Designing a minibinder against a Pacificimonas flava phosphoglycerate mutase family protein

The surface covered by the binder consisted mostly of loops, with contributions from several helices and a strand, on a phosphoglycerate mutase family protein from Pacificimonas flava. It was chemically mixed, presenting arginines and acidic side chains alongside leucines and aromatic rings. The binder was a helical miniprotein of 87 residues. All structures and binding outcomes described here were computed, with no measured affinities behind them.

Target sequence: MEAEIFLIRHAPHGDLGTTLTGRGDPDLTQAGRQSAETARTGLPDAFAGIFTSPLPRARQTAAILFQDQPVAVEREEALNEIDFGAWMGRTFAELDADPRWQNWNRARSSAKAPAGESMAAAQARASGFVRDAANRFPGEQIAMVSHSDIIRAILCDFLRLSLDSILNFEVAPLSLSRISAGPHGGRVLSVNERMA

Starting binder sequence: MTPEELLKLLKEDSISIELLLEALQAVIDSGDEEYAPQMMDYIIAFFIQANPEERQEFIEKLRAKFPPELTDKVVKTARIKSRYRSQ

In silico complex, binder last:
């Protein structure tokens, strides 16, 4: 029996588009909180398991989305943002001039953030957790709140796409992507849905 | 409103098409190029959050209000940078 995995990118925060926040801690915008309240109405009444990245912006999103759910939201390190190492906190304007950042965006399958994590390592931990959850919850619906490139990496894995293609599709803030996973492998059911 | 006031609203509240266009007009009217990077950052942030229909609406309204030399550059930059800054 396959589980249905709901991959949700956290709501917008104030540094979106300007700073590579990484594992930093910006607050959600007020508009982002309101959008999460509206999005909640598009979710199933009950999930068998709910997991979130440990970062405050993801936990804040999950608290809003799942406030009426019968199961607790659990923190899961495998869903954490990429450790961007030395890039964390840099503006994208600064990063745009960095050849290593250019290579990260062009050739992600072999790229590693300086003093940080490779995209391949982040993919392995996140996809591994998705598969473990699917085995733990056969026939159930499971929610996971995480980050843009973590969700993209999971989707690349299940689509058998190279990580070099990770930027070839969109995963917007508060978007929903769905996977069916089980003993026969997995299927991507949808990418980048608007929940409401 | 001044460019500073409009950019502050973009930072603190929802990034809407009408607010972006009003802010861009104010930045142009000011003649102060120091606002241009921040203005462009908010347009990029809009592209990251918007769906294709909302992006197209912005592009159409932008082109109706501003010369093609400006609008082509703005749209090209927003499309390229929103792809890489969505991380």
């Amino acid at each position: 029996m396959e589980a249905e995995i709901f991959l949700i990118r956290h709501a917008p925060h104030g540094d979106l588009g300007t700073t590579l926040t990484g594992r930093g801690d910006p607050d959600l915008t007020q508009a982002g909180r309101q959008s999460a309240e509206t999005a909640r109405t598009g979710l199933p009444d009950a999930f068998a398991g709910i997991f979130t990245s440990p970062l405050p912006r993801a936990r804040q999103t999950a608290a809003i989305l799942f406030q009426d759910q019968p199961v607790a939201v659990e923190r899961e390190e495998a869903l954490n943002e990429i450790d961007f190492g030395a890039w964390m906190g840099r503006t994208f304007a600064e990063l745009d001039a960095d050849p290593r950042w250019q290579n990260w965006n062009r050739a992600r399958s072999s790229a590693k953030a300086p003093a940080g994590e490779s995209m391949a390592a982040a993919q392995a931990r996140a996809s591994g957790f998705v598969r473990d959850a699917a085995n733990r919850f056969p026939g159930e619906q499971i929610a996971m709140v995480s980050h843009s490139d973590i969700i993209r990496a999971i989707l690349c894995d299940f689509l058998r796409l190279s990580l070099d293609s990770i930027l070839n599709f969109e995963v917007a803030p508060l978007s929903l992507s769905r996977i069916s996973a089980g003993p026969h492998g997995g299927r991507v059911l949808s990418v980048n849905e608007r929940m409401a | 409103m001044t460019p500073e006031e409009l950019l502050k609203l973009l930072k603190e509240d929802s990034i809407s098409i009408e607010l972006l266009l009003e802010a861009l007009q104010a930045v142009i009217d000011s003649g102060d190029e120091e606002y241009a990077p921040q203005m462009m950052d908010y347009i990029i942030a809009f592209f990251i959050q918007a769906n294709p229909e909302e992006r197209q609406e912005f592009i159409e309204k932008l082109r109706a209000k501003f010369p093609p030399e400006l609008t082509d550059k703005v749209v090209k930059t927003a499309r390229i940078k929103s792809r890489y800054r969505s991380q």

In the starting model, D41, I48 and Q49 of the binder's third helix lay along the target loop bearing P12, L16 and T18. From the fourth helix, E54 and R55 formed salt bridges with target R194 and E170, respectively. The end of the fifth helix and the short tail beyond it reached target residues including R9, F92, D96, W101 and L167. In each round, a script introduced mutations into the working design, meaning the best sequence so far, and the variant was compared with it.

Round 1 introduced I48F+Q87V, which scored far below the starting design. Binder I48 had rested against target L16, and binder Q87 against target W101. The variant could not be placed reliably on the target, leaving no new contacts to interpret. A phenyl ring may have been too bulky beside L16, but its effect could not be separated from that of the valine. The starting sequence remained the working design.

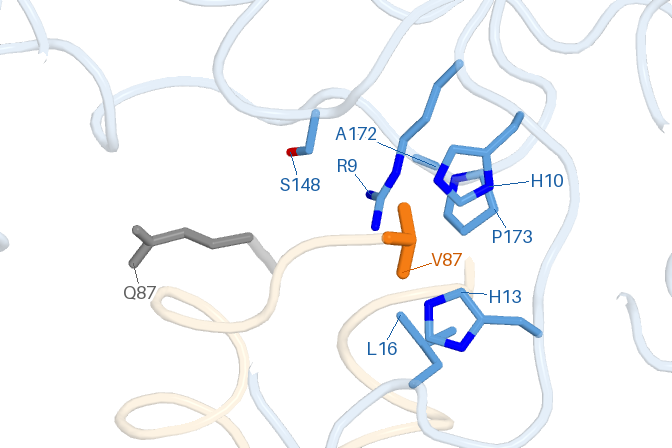
Q87V, with the variant laid onto the earlier pose, showing the old side chain in gray, the new one in orange and target residues including R9, H13 and S148 in blue. Dashes in these pictures mark polar contacts in a single prediction; the text goes by what most predictions agree on, which may be fewer bonds.

In round 2, D41H+Q49M+N51Y was predicted to be severely damaging. On the binder, D41 had contacted target T18, Q49 had lain against target P12 and L16, and N51 had only grazed target R194. The mutations removed a negative charge and exchanged small amides for greasier or larger groups. With no dependable model of the new complex, the cause remained unclear, and the variant was discarded.

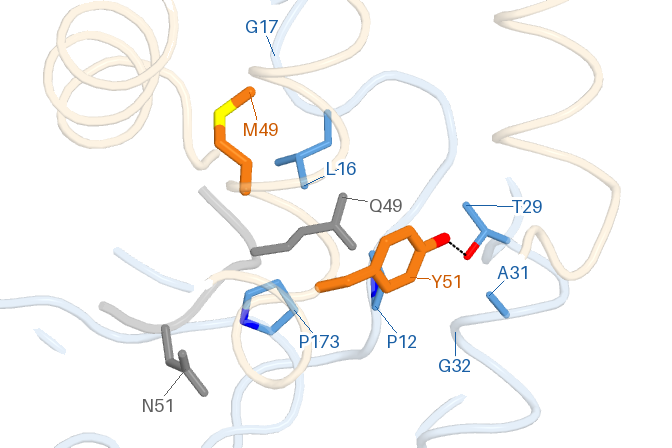
Q49M+N51Y, drawn with target residues including P12, L16, G17 and P173.

The pair tested in round 3, D41F+R55L, scored far below the working design and was dropped. Leucine could not reproduce the salt bridge from binder R55 to target E170, while phenylalanine put a large nonpolar ring at the position facing target T18. Either change was a plausible cause, although the binding geometry was too uncertain to distinguish them.

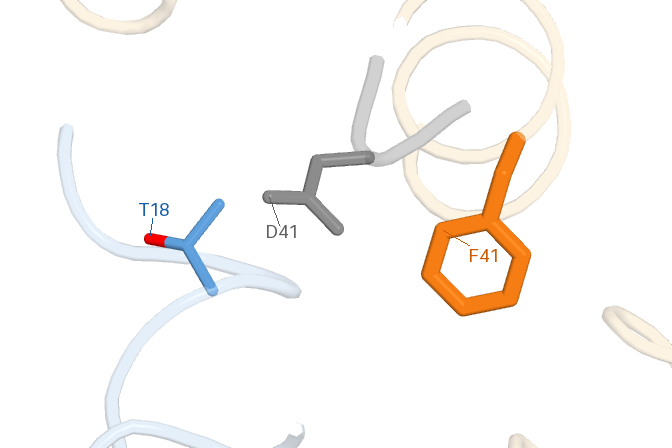
D41F beside target T18, with the variant superimposed on the earlier pose.

Round 4 combined D41E+R85Y+S86D and was predicted to be advantageous. Binder S86 had hydrogen bonded to target R9. Aspartate instead formed salt bridges with target R9 and R152, while keeping the backbone hydrogen bond to target S148. At binder position 85, tyrosine preserved the packing against target G17 and F92, and replaced the salt bridge to target D96 with packing and a hydrogen bond. Binder E41 met target T18 much as aspartate had, and binder R83 lost its hydrogen bond to the backbone of target L167. Pairing a carboxylate with neighboring arginines seemed the likeliest source of the gain, though no variant isolated it. All three mutations entered the working design.

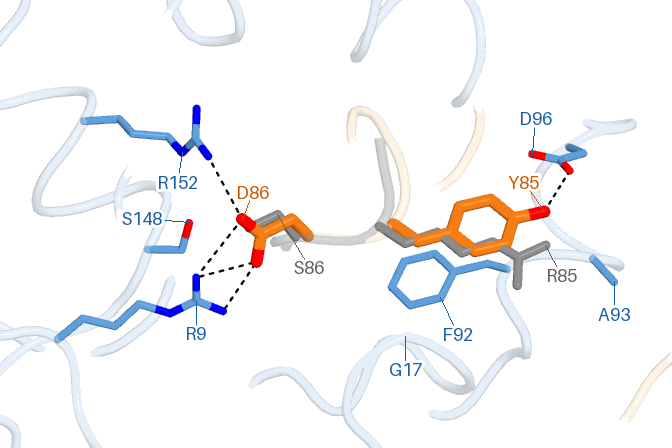
R85Y+S86D among target residues including R9, F92, D96, S148 and R152.

In round 5, E54V+R83M scored below the new working design. Valine gave up the salt bridge from binder E54 to target R194 and found no lasting partner, and methionine only brushed target L167, against which arginine had packed. Elsewhere, binder N51 settled against target R194, and binder E41 lost contact with target T18. Both mutated sites had thus loosened, and either could have contributed. Neither mutation was kept.

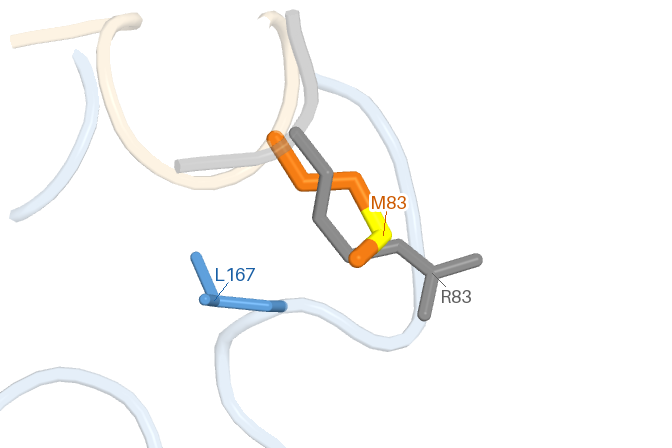
R83M next to target L167.

Round 6 tested S14R+K81Y+D86I, a set predicted to be highly damaging. Binder S14 had made only slight contact with target A31, but binder K81 had paired with target D96, and binder D86 with target R9 and R152. No trustworthy arrangement of the complex emerged. Since neither tyrosine nor isoleucine can form a salt bridge, lost charge pairing was a reasonable explanation, and the working design stood.

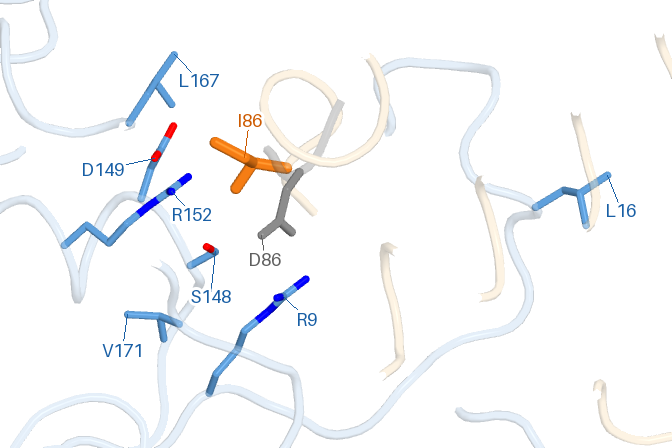
D86I with target residues including R9, S148, D149 and R152.

In round 7, I44V+R79E+Q87N was predicted to be tolerated, scoring about level with the working design. Binder position 44 remained at the fringe of target G17, and position 79 had no persistent target contact before or after. In the working design, binder Q87 now lay against target L20, F84 and F92. Asparagine kept L20 but exchanged the aromatic contacts for hydrogen bonds with target H13, E81 and the backbone of T21 and G22. Binder R83 also regained its bond to the target L167 backbone. The polar gains may have merely offset the lost packing, and the mutations were not adopted.

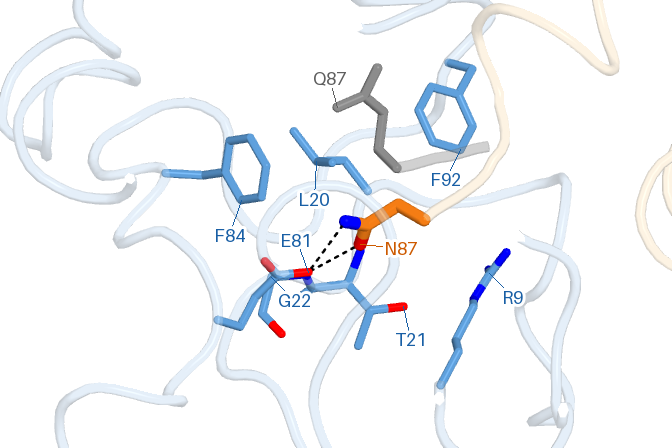
Q87N surrounded by target residues including L20, T21, G22, E81 and F84.

Round 8 paired Y84I+Q87N and scored neither clearly above nor below the working design. Binder N87 formed much the same polar network as before, and the bond from binder R83 to target L167 returned again. At binder position 84, isoleucine retained the tyrosine's contact with target N105 but not with L167. The aromatic ring therefore appeared dispensable in this setting, although the working design was left unchanged.

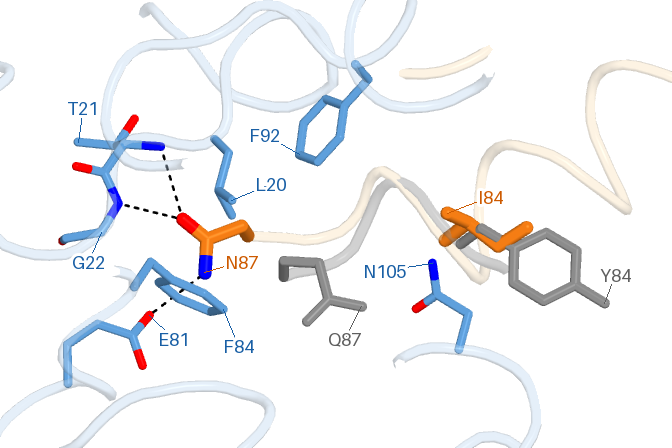
Y84I+Q87N with target residues including L20, G22, E81 and N105.

The round 9 variant, A45I+I48L+Y85M, scored far below the working design and was set aside. Binder I45 packed against target G17, whereas alanine had just reached target L16, and binder L48 maintained its predecessor's contact with L16. Methionine at position 85 still covered target G17 and F92 but lost the packing and hydrogen bond to D96. Binder Q87 left target L20 and bonded to target W104 and N105, while binder D86 added a backbone hydrogen bond to target R152. Loss of the tyrosine's interactions and rearrangement of the tail may have mattered, but the contacts did not fully explain so large a decline.

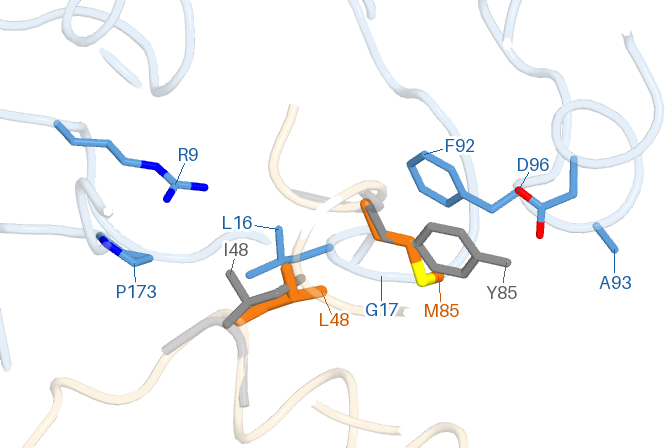
I48L+Y85M with target residues including L16, G17, F92, D96 and P173.

For round 10, E41S+R83D+D86G was predicted to be damaging. Serine no longer reached target T18. Glycine surrendered the interactions of binder D86 with target R9, R152 and S148, leaving a glancing contact with D149. Binder D83 stayed against target L167 and took up a salt bridge with R152, perhaps compensating in part. The binder also shifted, so that its I48 and Q49 left target L16, its E53 replaced E54 at target R194, and its Q49 and Q87 found new hydrogen bonds to the target backbone. No single cause could be assigned, and the variant was not retained.

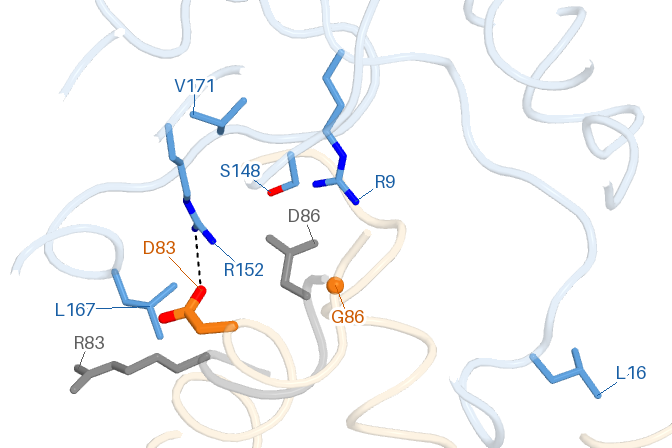
R83D+D86G near target residues including R9, S148, R152 and L167.

Round 11 introduced A45E+Y84N+D86I, which scored far below the working design. Binder E45, like alanine, scarcely reached target L16, and binder N84 kept target N105 but lost L167. Isoleucine at position 86 lay against target S148 without the salt bridges to R9 and R152. Binder R83 and Q87 gained hydrogen bonds to the target backbone, but binder Q49, E54 and Y85 lost contacts with target P12, R194 and G17, respectively. Together with rounds 6 and 10, this rejected variant suggested that the arginines favored an acid at position 86, although other mutations accompanied its removal each time.

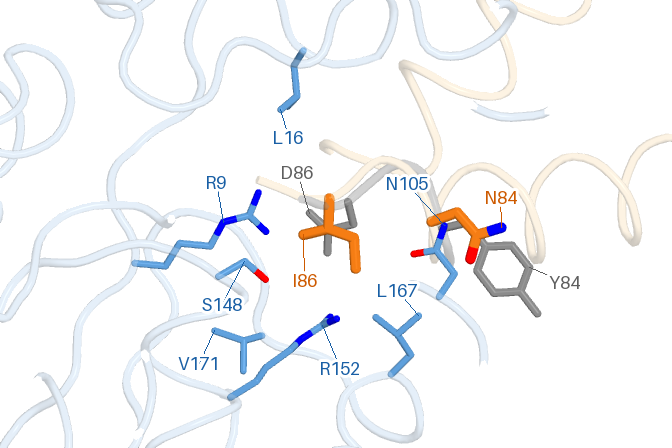
Y84N+D86I with target residues including R9, N105, S148, R152 and L167.

In round 12, E54F+Q87I scored above the working design. Phenylalanine lost the salt bridge to target R194 and made no stable contact in its place. Isoleucine kept the glutamine's contacts with target L20, F84 and F92 and added W101, placing a nonpolar side chain in a largely aromatic pocket. The binder's first helix also engaged, with K11 pairing with target D15 and E12 packing against target Q30 and bonding to its backbone. Better hydrophobic burial at position 87 was a plausible explanation, although these distant contacts or F54 may have contributed, and the similarly nonpolar valine had fared badly alongside I48F in round 1. Both mutations were carried into the working design.

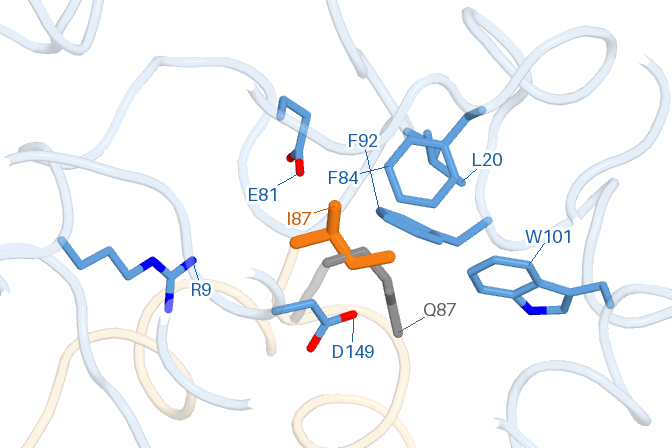
Q87I among target residues including L20, F84, F92 and W101.

The combination in round 13, E12S+Y85M, was predicted to be severely damaging and was not kept. Binder E12 had engaged target Q30 and A31, and binder Y85 had contacted target G17, F92 and D96. The variant's placement was too uncertain to show what survived. Methionine lacks both the ring and the hydroxyl of tyrosine, and its presence here and in round 9 pointed toward position 85 without excluding an effect of the serine.

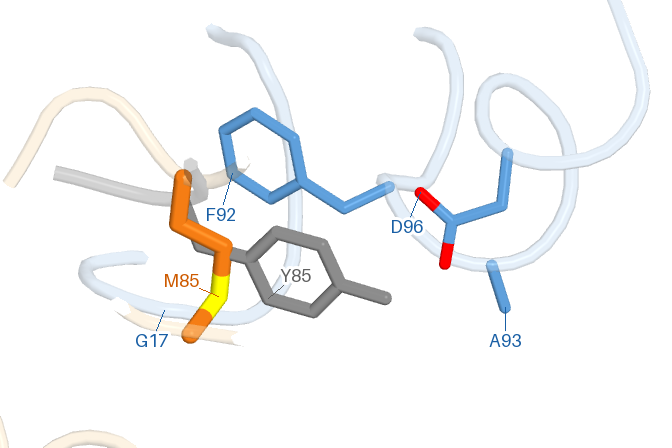
Y85M with target G17, F92, A93 and D96, the variant being overlaid on the earlier pose.

With E12A+A45M+Y85I, round 14 scored far below the working design, which again stood. No reliable complex was obtained. Alanine shortened the binder side chain that had met target Q30, methionine added bulk near target L16, and isoleucine could not supply tyrosine's hydrogen bond to target D96. The result was consistent with a preference for Y85, although every enlargement of binder A45 had also coincided with a large decline.

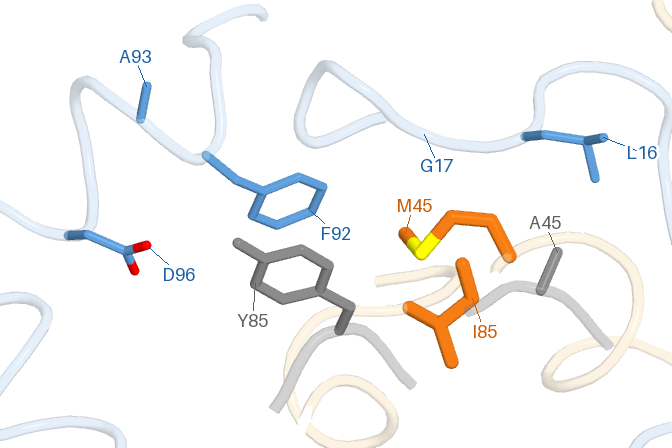
A45M+Y85I with target L16, G17, F92, A93 and D96.

In round 15, E12Q+I15V was predicted to be tolerated, with essentially no change. Glutamine preserved the packing and hydrogen bond at target Q30 and the backbone-to-backbone bond with target A31, and added contact with target T29. Binder V15, like isoleucine, only skimmed A31, while binder Q49 gained contact with target P173. The charge at position 12 thus seemed unnecessary, as might be expected for contacts that involved no salt bridge. The mutations were not carried forward.

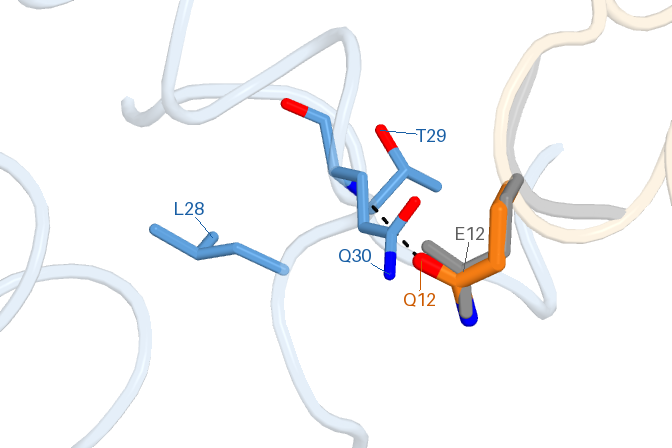
E12Q beside target L28, T29 and Q30.

The best design overall was the one from round 12. It carried D41E+E54F+R85Y+S86D+Q87I, scored far above the starting design and had a confidently predicted interface.

Final binder sequence: MTPEELLKLLKEDSISIELLLEALQAVIDSGDEEYAPQMMEYIIAFFIQANPEFRQEFIEKLRAKFPPELTDKVVKTARIKSRYYDI

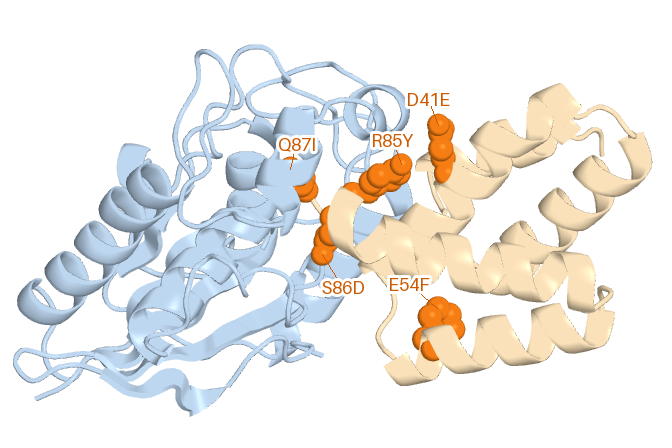
The whole final complex, with the target in pale blue, the binder in pale orange and the side chains that differ from the start as orange spheres.

Because every round changed several residues, the preferences at individual positions remained inferences. The predictions most consistently favored a particular chemistry at the binder's C terminus: tyrosine at 85 to cover target G17 and F92 and bond to D96, and aspartate at 86 to pair with target R9 and R152. Isoleucine at 87 suited the pocket of target L20, F84, F92 and W101, where asparagine was tolerated in place of glutamine but brought no gain. Support came from binder E41 at target T18, I48 and Q49 at target L16, R55 at target E170, and R83 at target L167 and N168. There was latitude for glutamine at binder position 12 and isoleucine at 84, and the salt bridge from position 54 appeared expendable. The predictions argued against removing the acid at 86, replacing Y85 with an aliphatic side chain, giving up the arginines at 55 and 83, enlarging A45, or placing rings at 41 and 48.